Recognition of a Pseudomonadota thioesterase domain by an antibody Fv

A loop phenylalanine, met by a cluster of antibody aromatic rings, is the most distinctive residue of this site on a thioesterase domain-containing protein from Pseudomonadota. All structures and outcomes here are computed, and none has been checked by experiment.

Target sequence: MQHEGFAELVGFEIFPKSDGTSTGTLEVQKEHLNPNGVVHGGALFTLLDTCLGAALMQRLDTGEICATLQISMNFLKPVFTGTVECRAHVVSKGKRIGNVRGELYVGEKLVGTADGNFAIMQPSK

Starting Fv: VH: QVQLVQSGAEVKKPGASVKVSCKAFGYTFTEYFIHWVRQAPGQGLEWVGWISPDGDFRRYAQKFQGRVTMTRDTSISTAYMELSRLRSDDTAVYYCARHDFWRVLSPLDYWGQGTMVTVSS VL: DIQMTQSPSSVSASVGDRVTIACQASQSILNYFNWYQQRPGKAPQLLIYKASTLYSGVPSRFSGSGSGTDFTLTINSLQPEDFATYYCQQNYLGTFTFGGGTKLEIK

Computed backbone of the complex, before any changes:
Amino acid sequence: MQHEGFAELVGFEIFPKSDGTSTGTLEVQKEHLNPNGVVHGGALFTLLDTCLGAALMQRLDTGEICATLQISMNFLKPVFTGTVECRAHVVSKGKRIGNVRGELYVGEKLVGTADGNFAIMQPSK
Amino acid sequence: QVQLVQSGAEVKKPGASVKVSCKAFGYTFTEYFIHWVRQAPGQGLEWVGWISPDGDFRRYAQKFQGRVTMTRDTSISTAYMELSRLRSDDTAVYYCARHDFWRVLSPLDYWGQGTMVTVSS
Amino acid sequence: DIQMTQSPSSVSASVGDRVTIACQASQSILNYFNWYQQRPGKAPQLLIYKASTLYSGVPSRFSGSGSGTDFTLTINSLQPEDFATYYCQQNYLGTFTFGGGTKLEIK
């Protein structure tokens, strides 16, 4: 587990891969639900944001860090129960901007998509 | 014009299984949840569970976990509830009911006529 | 699970009377609360949803109120066809629980 604080509060795990992709999983619990019993878009968004960022982190050069600039998310089907899987991959990495895409699945059913842009920075030396 | 029509009465022995059907008319079957609710003779209503419109999600009341399976066949607009390892206290009328999650938060607006399931030795 | 406690379990009343039925949830359910009417030998019918919204075709003599944990159903001028059992029900967080019912008897 590479994430602390908010990821732990929401209750998901992220698994970056050596091929420059990332996956993440969220086991649906009652705390993730809105009053109608549907998984809150915010829980799904947080999983996506973290998973997309983790994918980009795999492509950063030594000494680089990244931060979210913008994520656009499409909620394609409601989720009620089960395990939500995020699958993310880097689309484009420039010097200052990384573009990353992700999908959300329940089983093999696509339930959401996202496209995001992340700032790439060199820490002060 | 909305109507839910259920299969006929069943008599079962303890340990058997029963499968009740619920056929929908007069609406777009794939846009509604189907719930199952039972009522033992002289008793109140007891929620059994629901199945999502596309059949991908289910939720069962805790006391039925492991004994109930809800399915649906969209080609014939029919939902099913199967209850296994029947006991005498499963004797009840079993109702199906629909739930329009997307339009109005009306929980169970149309009900089937009920199916009597009798479990006796 | 969220428990729903109805009171009274039965009530006797005359045509024209005002009748009030109470229901209490074991935790706050906001207004995710509904009332059903079940006439003898019939399936239940939705009467009120979201605590106070009358379902289509329900006579205006029926009204619902409350939020959070305490809810009431009121019938302002009881009619002979109102002889039935009334059930409250919560639908908060995707679970569903019914109260024990209140049998309304005409006397």
């Amino acid at each position: 587990m590479q994430h602390e604080g908010f990821a732990e509060l929401v209750g998901f795990e992220i698994f970056p891969k050596s091929d420059g992709t990332s996956t993440g999983t969220l086991e649906v619990q009652k705390e993730h639900l809105n009053p109608n019993g549907v998984v809150h878009g915010g829980a799904l968004f947080t999983l996506l944001d973290t998973c997309l960022g983790a994918a980009l982190m795999q492509r950063l050069d030594t000494g680089e860090i990244c931060a979210t600039l913008q994520i656009s998310m499409n909620f394609l089907k409601p989720v009620f129960t089960g395990t939500v899987e995020c699958r993310a991959h880097v689309v484009s990495k420039g010097k200052r901007i990384g573009n990353v895409r992700g999908e959300l699945y329940v089983g093999e059913k696509l339930v959401g998509t996202a496209d995001g842009n992340f700032a790439i920075m060199q820490p002060s030396k | 014009q909305v109507q839910l029509v259920q299969s006929g009465a069943e008599v079962k022995k303890p340990g058997a299984s029963v499968k009740v059907s619920c056929k929908a008319f007069g609406y777009t079957f794939t846009e509604y949840f189907i719930h199952w609710v039972r009522q033992a003779p002289g008793q109140g209503l007891e929620w059994v569970g629901w199945i999502s419109p596309d059949g991908d999600f289910r939720r069962y009341a805790q006391k039925f976990q492991g004994r109930v399976t809800m399915t649906r066949d969209t080609s014939i607009s029919t939902a099913y509830m199967e209850l296994s390892r029947l006991r005498s206290d499963d004797t009840a009328v079993y109702y199906c009911a629909r739930h329009d999650f997307w339009r109005v938060l009306s929980p169970l607006d149309y009900w089937g006529q009920g199916t009597m399931v009798t479990v006796s030795s | 699970d969220i428990q729903m406690t109805q009171s009274p379990s039965s009530v006797s009343a005359s045509v024209g009377d005002r009748v009030t039925i109470a229901c209490q949830a074991s935790q706050s359910i906001l207004n995710y609360f509904n009332w059903y009417q079940q006439r003898p030998g019939k399936a239940p019918q939705l009467l009120i949803y979201k605590a106070s919204t009358l379902y289509s075709g329900v006579p205006s003599r029926f009204s619902g109120s409350g939020s959070g944990t305490d809810f009431t159903l009121t019938i302002n001028s009881l009619q002979p066809e109102d002889f039935a059992t009334y059930y409250c029900q919560q639908n908060y967080l995707g679970t569903f629980t019914f109260g024990g019912g209140t049998k309304l008897e005409i006397k």

Antibody residues carry HC (heavy chain) or LC (light chain) and are numbered sequentially along each chain; unprefixed residues belong to the target. Initially, HC Phe33, HC Trp50 and HC Phe57 surround that phenylalanine, Phe80. HC Asp54 and HC Asp56 form salt bridges with Lys77 and Lys109, respectively. A second target loop, Leu33 to Val38, meets HC Phe101, LC Tyr32, LC Tyr92 and LC Leu93. Each candidate is built on the best design so far and compared with it, and its swaps are carried forward only if it improves on that design.

1. HC W50N + HC F57H + LC L30I. HC Trp50 rests on Phe80, HC Phe57 covers Val79, Phe80, Thr81 and Val106, and LC Leu30 grazes Pro35. Predicted affinity decreases. The candidate cannot be placed reliably on the target, so its contacts are unknown. Smaller, more polar side chains probably cover Phe80 less well.

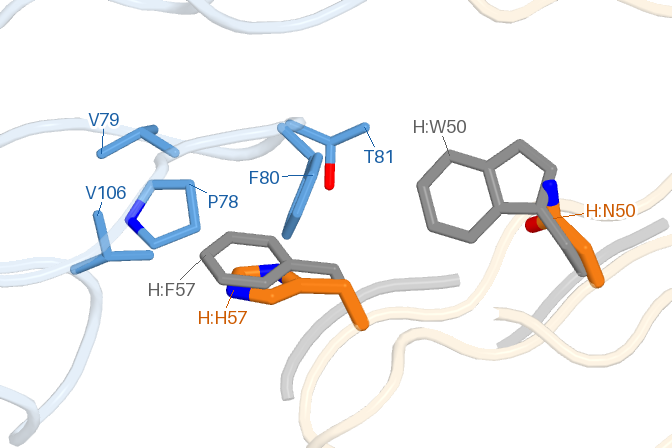
HC F57H and HC W50N beside Val79, Phe80, Thr81 and Val106, with old side chains gray, new ones orange and target residues blue. Here and below, any dashes link polar atoms that lie close in one sampled model; the discussion ignores those that don't recur across predictions.

2. HC F101V + LC G94Y. HC Phe101 lies against Val38, while LC Gly94 skims Pro35, Asn36 and Gly37. The pair is predicted to be deleterious, and no dependable binding geometry emerges. Valine may be too short to reach Val38, or tyrosine may crowd a loop that glycine can approach closely.

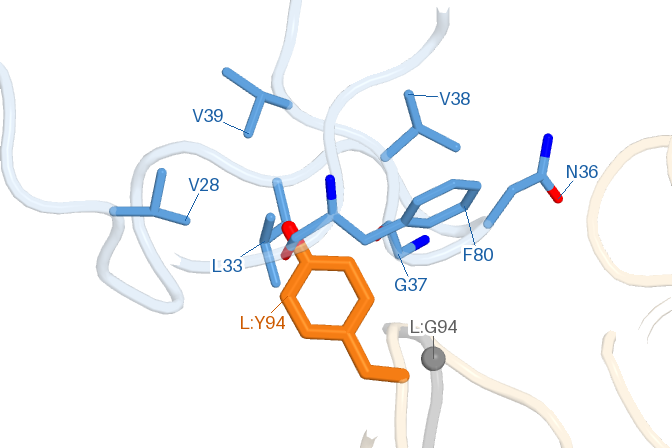
LC G94Y, laid onto the earlier design's pose, near Leu33, Asn36, Gly37 and Val38.

3. HC R58S + LC L93D. HC Arg58 only brushes Thr81, whereas LC Leu93 contacts Leu33 and shares a backbone-to-backbone hydrogen bond with Pro35. The result is a decrease in predicted affinity, with the complex left undefined. One plausible cost is stripping water from a carboxylate beside nonpolar Leu33.

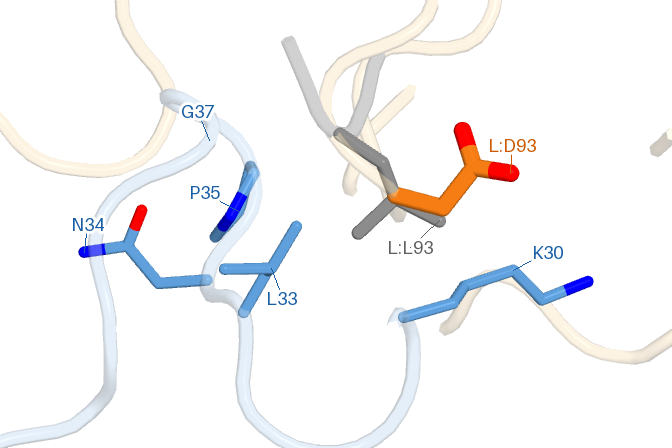
LC L93D with Lys30, Leu33 and Pro35.

4. HC R58Q + LC L93V. The same residues change: HC Arg58 at the edge of Thr81, and LC Leu93 against Leu33 and Pro35. This combination is predicted to be deleterious, and its contacts are uncertain. Valine remains hydrophobic, but it is shorter and branches next to the backbone, so it may reach Leu33 poorly.

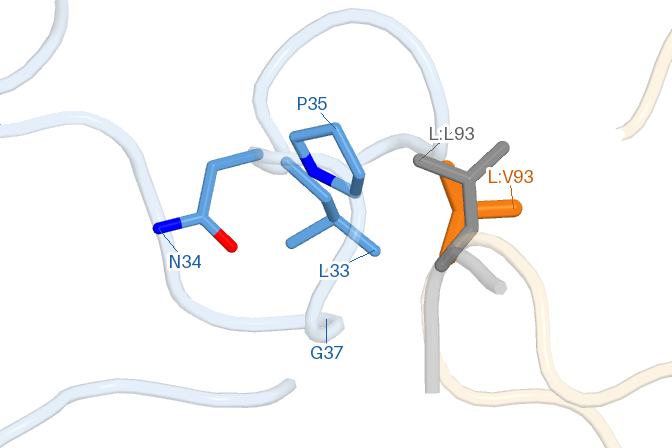
LC L93V beside Leu33, Asn34 and Pro35.

5. HC F57Y + LC L93A. HC Phe57 occupies the patch formed by Val79, Phe80, Thr81 and Val106, and LC Leu93 leans on Leu33. Predicted affinity decreases, and the model settles on no trustworthy arrangement. The added hydroxyl may suit the largely nonpolar patch badly, or alanine may leave Leu33 uncovered.

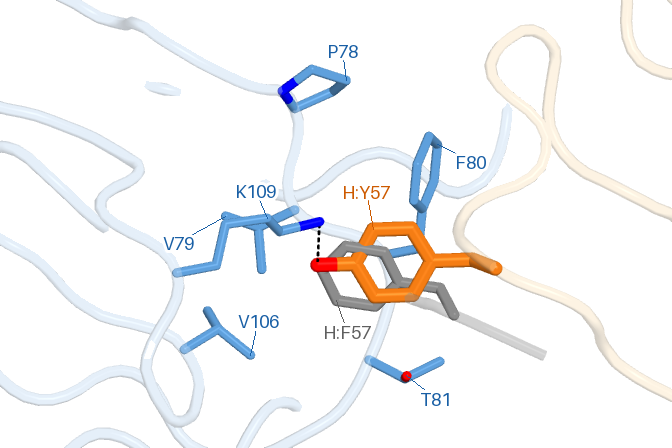
HC F57Y among Val79, Phe80, Thr81, Val106 and Lys109.

6. HC F33L + LC Y32D. HC Phe33 contacts Phe80; LC Tyr32 lies over Pro35 and Asn36 and hydrogen-bonds to the latter. Together the swaps are predicted to be deleterious. No reliable structure shows why, but leucine lacks the flat face that suits an aromatic partner, and aspartate offers Pro35 little nonpolar surface.

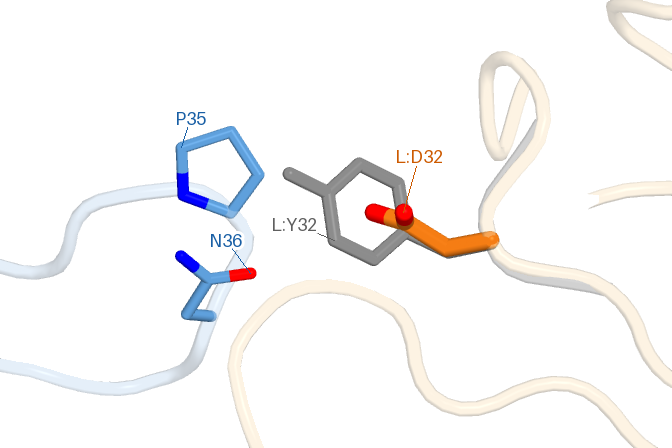
LC Y32D, superimposed on the earlier design's pose, next to Pro35 and Asn36.

7. HC T28D + HC F101P. HC Thr28 has no consistent partner on the target, while HC Phe101 meets Val38. Predicted affinity decreases, leaving the binding mode unresolved. Proline is the likelier cause, since it both removes the aromatic ring and constrains the CDR-H3 backbone, although neither swap is tested alone.

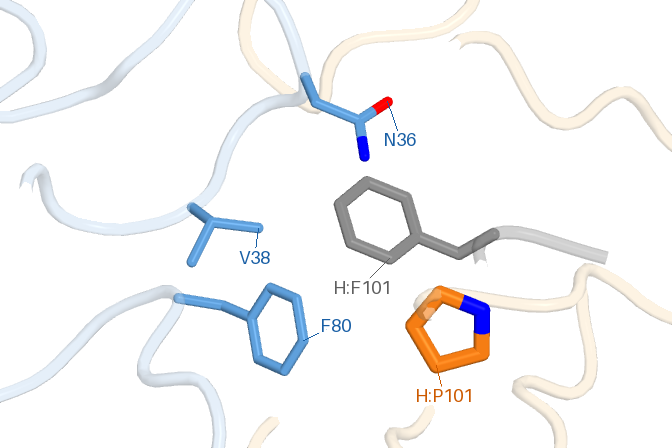
HC F101P near Asn36, Val38 and Phe80.

8. LC Y32S + LC L93Q. LC Tyr32 covers Pro35 and hydrogen-bonds to Asn36, and LC Leu93 engages Leu33 and the Pro35 backbone. The change is predicted to be neutral and is not carried forward. LC Ser32 retains only a glancing contact with Pro35. LC Gln93, however, lies along Leu33 and Pro35, keeps the backbone bond, and adds hydrogen bonds to the main chain of Lys30 and Leu33. The backbone of HC Leu105 also gains a bond to Asn36. These gains may offset the loss of the tyrosine.

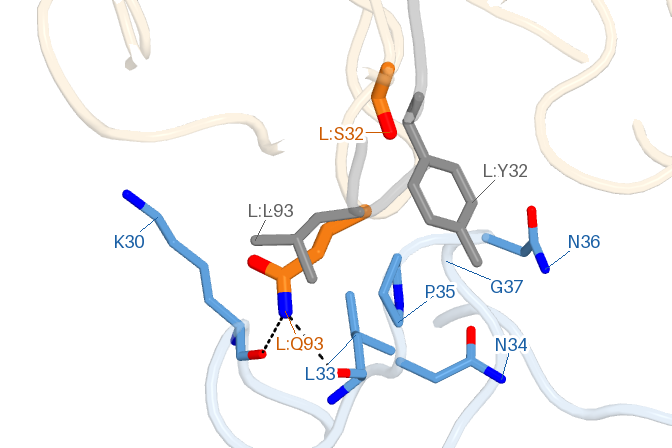
LC L93Q and LC Y32S with Lys30, Leu33, Pro35 and Asn36.

9. HC D54Q + HC D56E + HC F57V. The two aspartates pair with Lys77 and Lys109, and HC Phe57 spans the patch around Phe80. A decrease in affinity is predicted, without a credible model of the complex. Glutamine cannot form a salt bridge, glutamate shifts the remaining charge, and valine covers less surface; any of these could contribute.

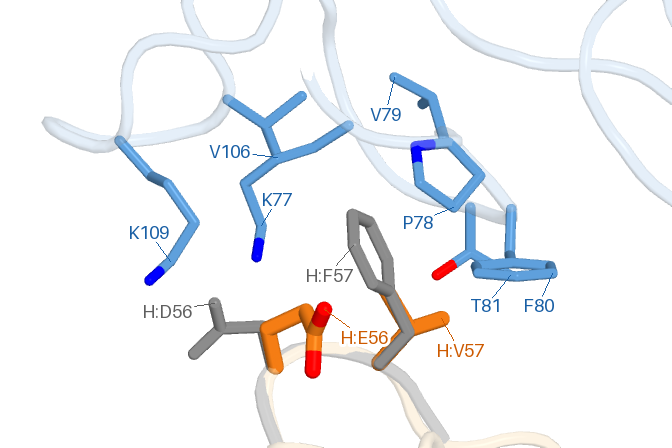
HC F57V and HC D56E, laid onto the earlier design's pose, near Lys77, Phe80, Val106 and Lys109.

10. HC F101L + LC T95V. HC Phe101 sits on Val38, and LC Thr95 makes no lasting contact. The candidate is predicted to be deleterious, and its position on the target is unclear. If the HC swap is responsible, hydrophobicity alone is insufficient here, and the ring's size or shape matters.

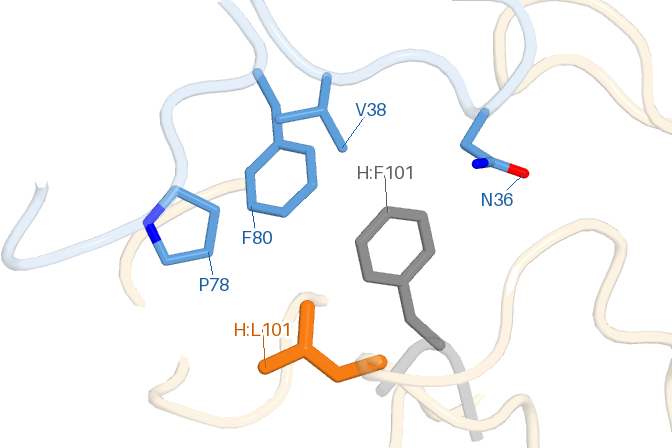
HC F101L beside Asn36, Val38, Pro78 and Phe80.

11. HC D56E + HC F57N + LC L30V. HC Asp56 pairs with Lys109, HC Phe57 contacts Val79 through Thr81 and Val106, and LC Leu30 just reaches Pro35. Predicted affinity decreases. New contacts cannot be assigned, but small, polar asparagine seems a poor match for the nonpolar patch, and the longer acid may add to the cost.

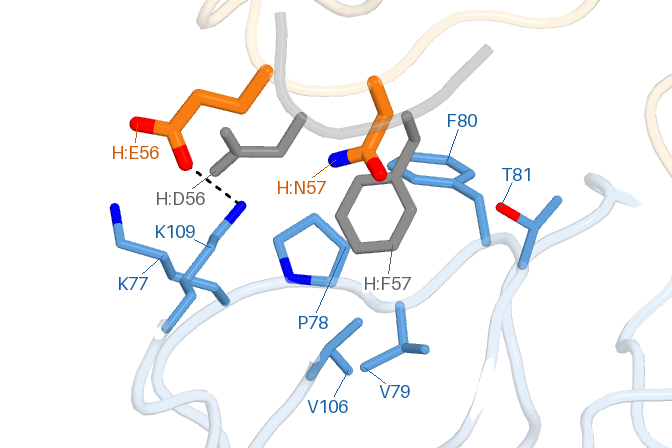
HC F57N and HC D56E with Lys77, Val79, Phe80, Val106 and Lys109.

12. HC F101R + LC L30R. Arginines replace HC Phe101, the partner of Val38, and LC Leu30, on the fringe of Pro35. The effect is predicted to be deleterious, with no well-defined complex. Both swaps bring charge toward nonpolar side chains, which probably cannot repay the cost of desolvating it.

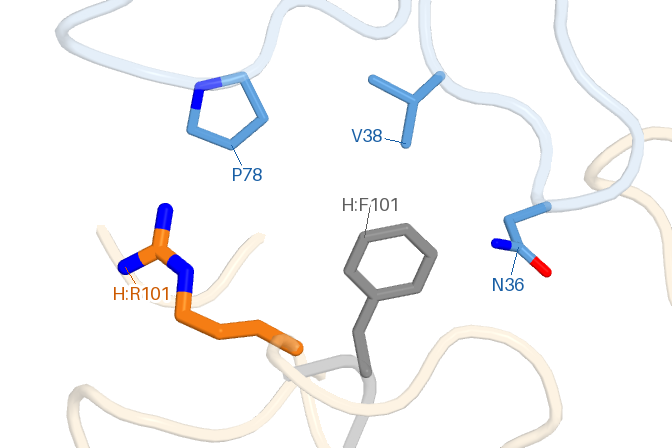
HC F101R, overlaid on the earlier design's pose, near Asn36, Val38 and Pro78.

13. LC Y32W + LC Y92W. Both tyrosines press against Pro35, and LC Tyr32 also hydrogen-bonds to Asn36. Affinity is predicted to decrease, and the fit cannot be modelled with confidence. Aromatic rings often stack well on proline, but two bulky indoles may overcrowd this loop.

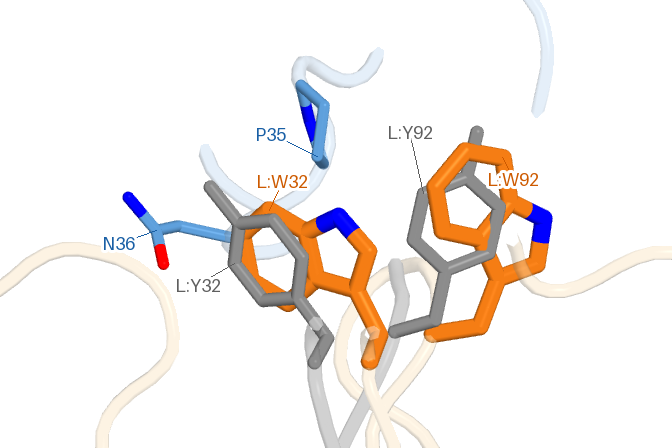
LC Y32W and LC Y92W around Pro35 and Asn36.

14. HC R59I + LC Y32R. HC Arg59 lies against Thr81, while LC Tyr32 contacts Pro35 and hydrogen-bonds to Asn36. Predicted affinity increases, making this the best design so far. HC Ile59 has no persistent contact in this model, and LC Arg32 only brushes Pro35 and Asn36, so their contacts do not explain the gain. Removing a positive charge from CDR-H2, which faces two target lysines, may help.

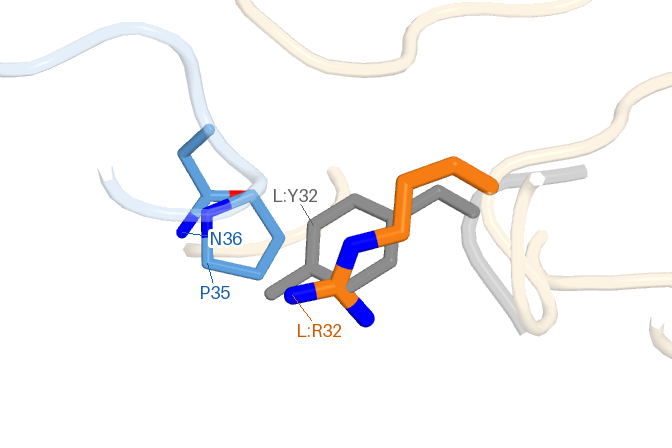
LC Y32R beside Pro35 and Asn36.

15. HC S52Y + HC D56P + LC L93N. HC Ser52 grazes Phe80, HC Asp56 now bridges both Lys77 and Lys109, and LC Leu93 rests on Pro35 and bonds to its backbone. The set is predicted to be strongly deleterious, and no convincing complex results. Proline removes the bridging charge and may distort CDR-H2, tyrosine may collide with Phe80, and asparagine gives up nonpolar surface.

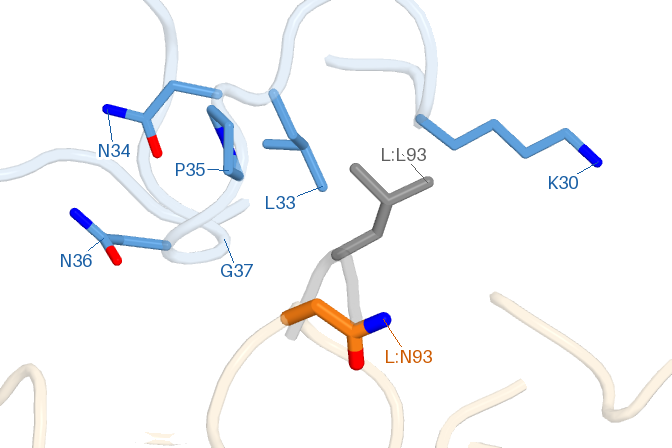
LC L93N near Lys30, Leu33, Pro35 and Asn36.

16. HC P53Y + HC V104E. HC Pro53 has no regular contact with the target, and HC Val104 lightly touches Asn36. The pair is predicted to be beneficial, and both swaps are kept. HC Tyr53 just reaches Pro78, HC Glu104 has no stable partner, and HC Asp56 gains close contact with Lys77. Replacing proline may let CDR-H2 settle better, or the added negative charge may suit the site's lysines.

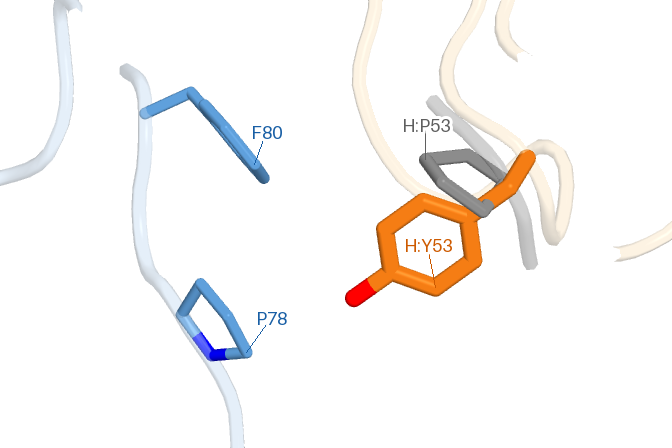
HC P53Y with Pro78 and Phe80.

17. HC R58T + LC L30E + LC N91Q. HC Arg58 skims Thr81, LC Leu30 now lies against Pro35, and LC Asn91 grazes that proline. An increase in affinity is predicted, and all three swaps are retained. HC Thr58 makes only slight contact with Thr81, as do LC Glu30 and LC Gln91 with Pro35. These contacts leave the improvement unexplained, though a more negative net charge is again a possible cause.

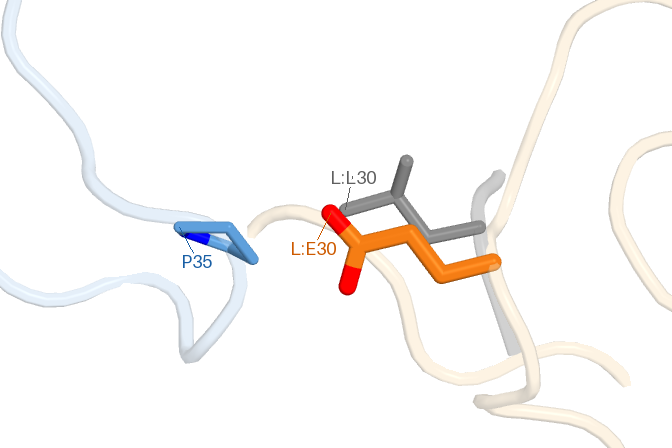
LC L30E next to Pro35.

Candidate 17 is the best design overall, with a large increase in predicted affinity over the start and an interface modelled with moderate confidence. It carries HC P53Y + HC R58T + HC R59I + HC V104E + LC L30E + LC Y32R + LC N91Q.

Final Fv: VH: QVQLVQSGAEVKKPGASVKVSCKAFGYTFTEYFIHWVRQAPGQGLEWVGWISYDGDFTIYAQKFQGRVTMTRDTSISTAYMELSRLRSDDTAVYYCARHDFWRELSPLDYWGQGTMVTVSS VL: DIQMTQSPSSVSASVGDRVTIACQASQSIENRFNWYQQRPGKAPQLLIYKASTLYSGVPSRFSGSGSGTDFTLTINSLQPEDFATYYCQQQYLGTFTFGGGTKLEIK

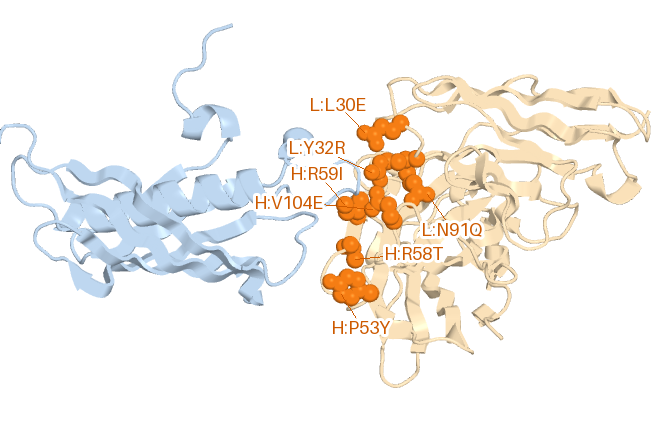
The whole final complex, with the target pale blue, the binder pale orange and side chains that differ from the start shown as orange spheres.

The predictions favor an intact aromatic core. In the final model, HC Phe33, HC Trp50, HC Phe57 and HC Phe101 all meet Phe80, with HC Phe57 extending to Val79 and Val106, and HC Phe101 to Val38 and Pro78. Beside this core they favor short acidic side chains: HC Asp54 and HC Asp56 both pair with Lys77, and HC Asp56 also lies against Lys109.

On the Pro35 loop, the favored arrangement has LC Tyr92 against the proline and LC Leu93 covering Leu33 while bonding to the Pro35 backbone. Glutamine can make similar contacts at LC position 93, whereas alanine, valine, aspartate and asparagine appear only in candidates with lower predicted affinity. LC position 32 need not be aromatic, since the final arginine contacts Pro35 and hydrogen-bonds to Asn36.

The predicted gains come from the rim of the interface, in combinations that remove arginines from CDR-H2 or add glutamates; HC Ile59 ends up against Thr81, as the original arginine was. Because swaps always come in groups, no single one can be credited or blamed. Taken together, the predictions favor adjusting the rim while avoiding smaller or more polar side chains in the aromatic core, proline at HC positions 56 and 101, and large rings at HC position 52 or LC position 94, as well as paired tryptophans around Pro35.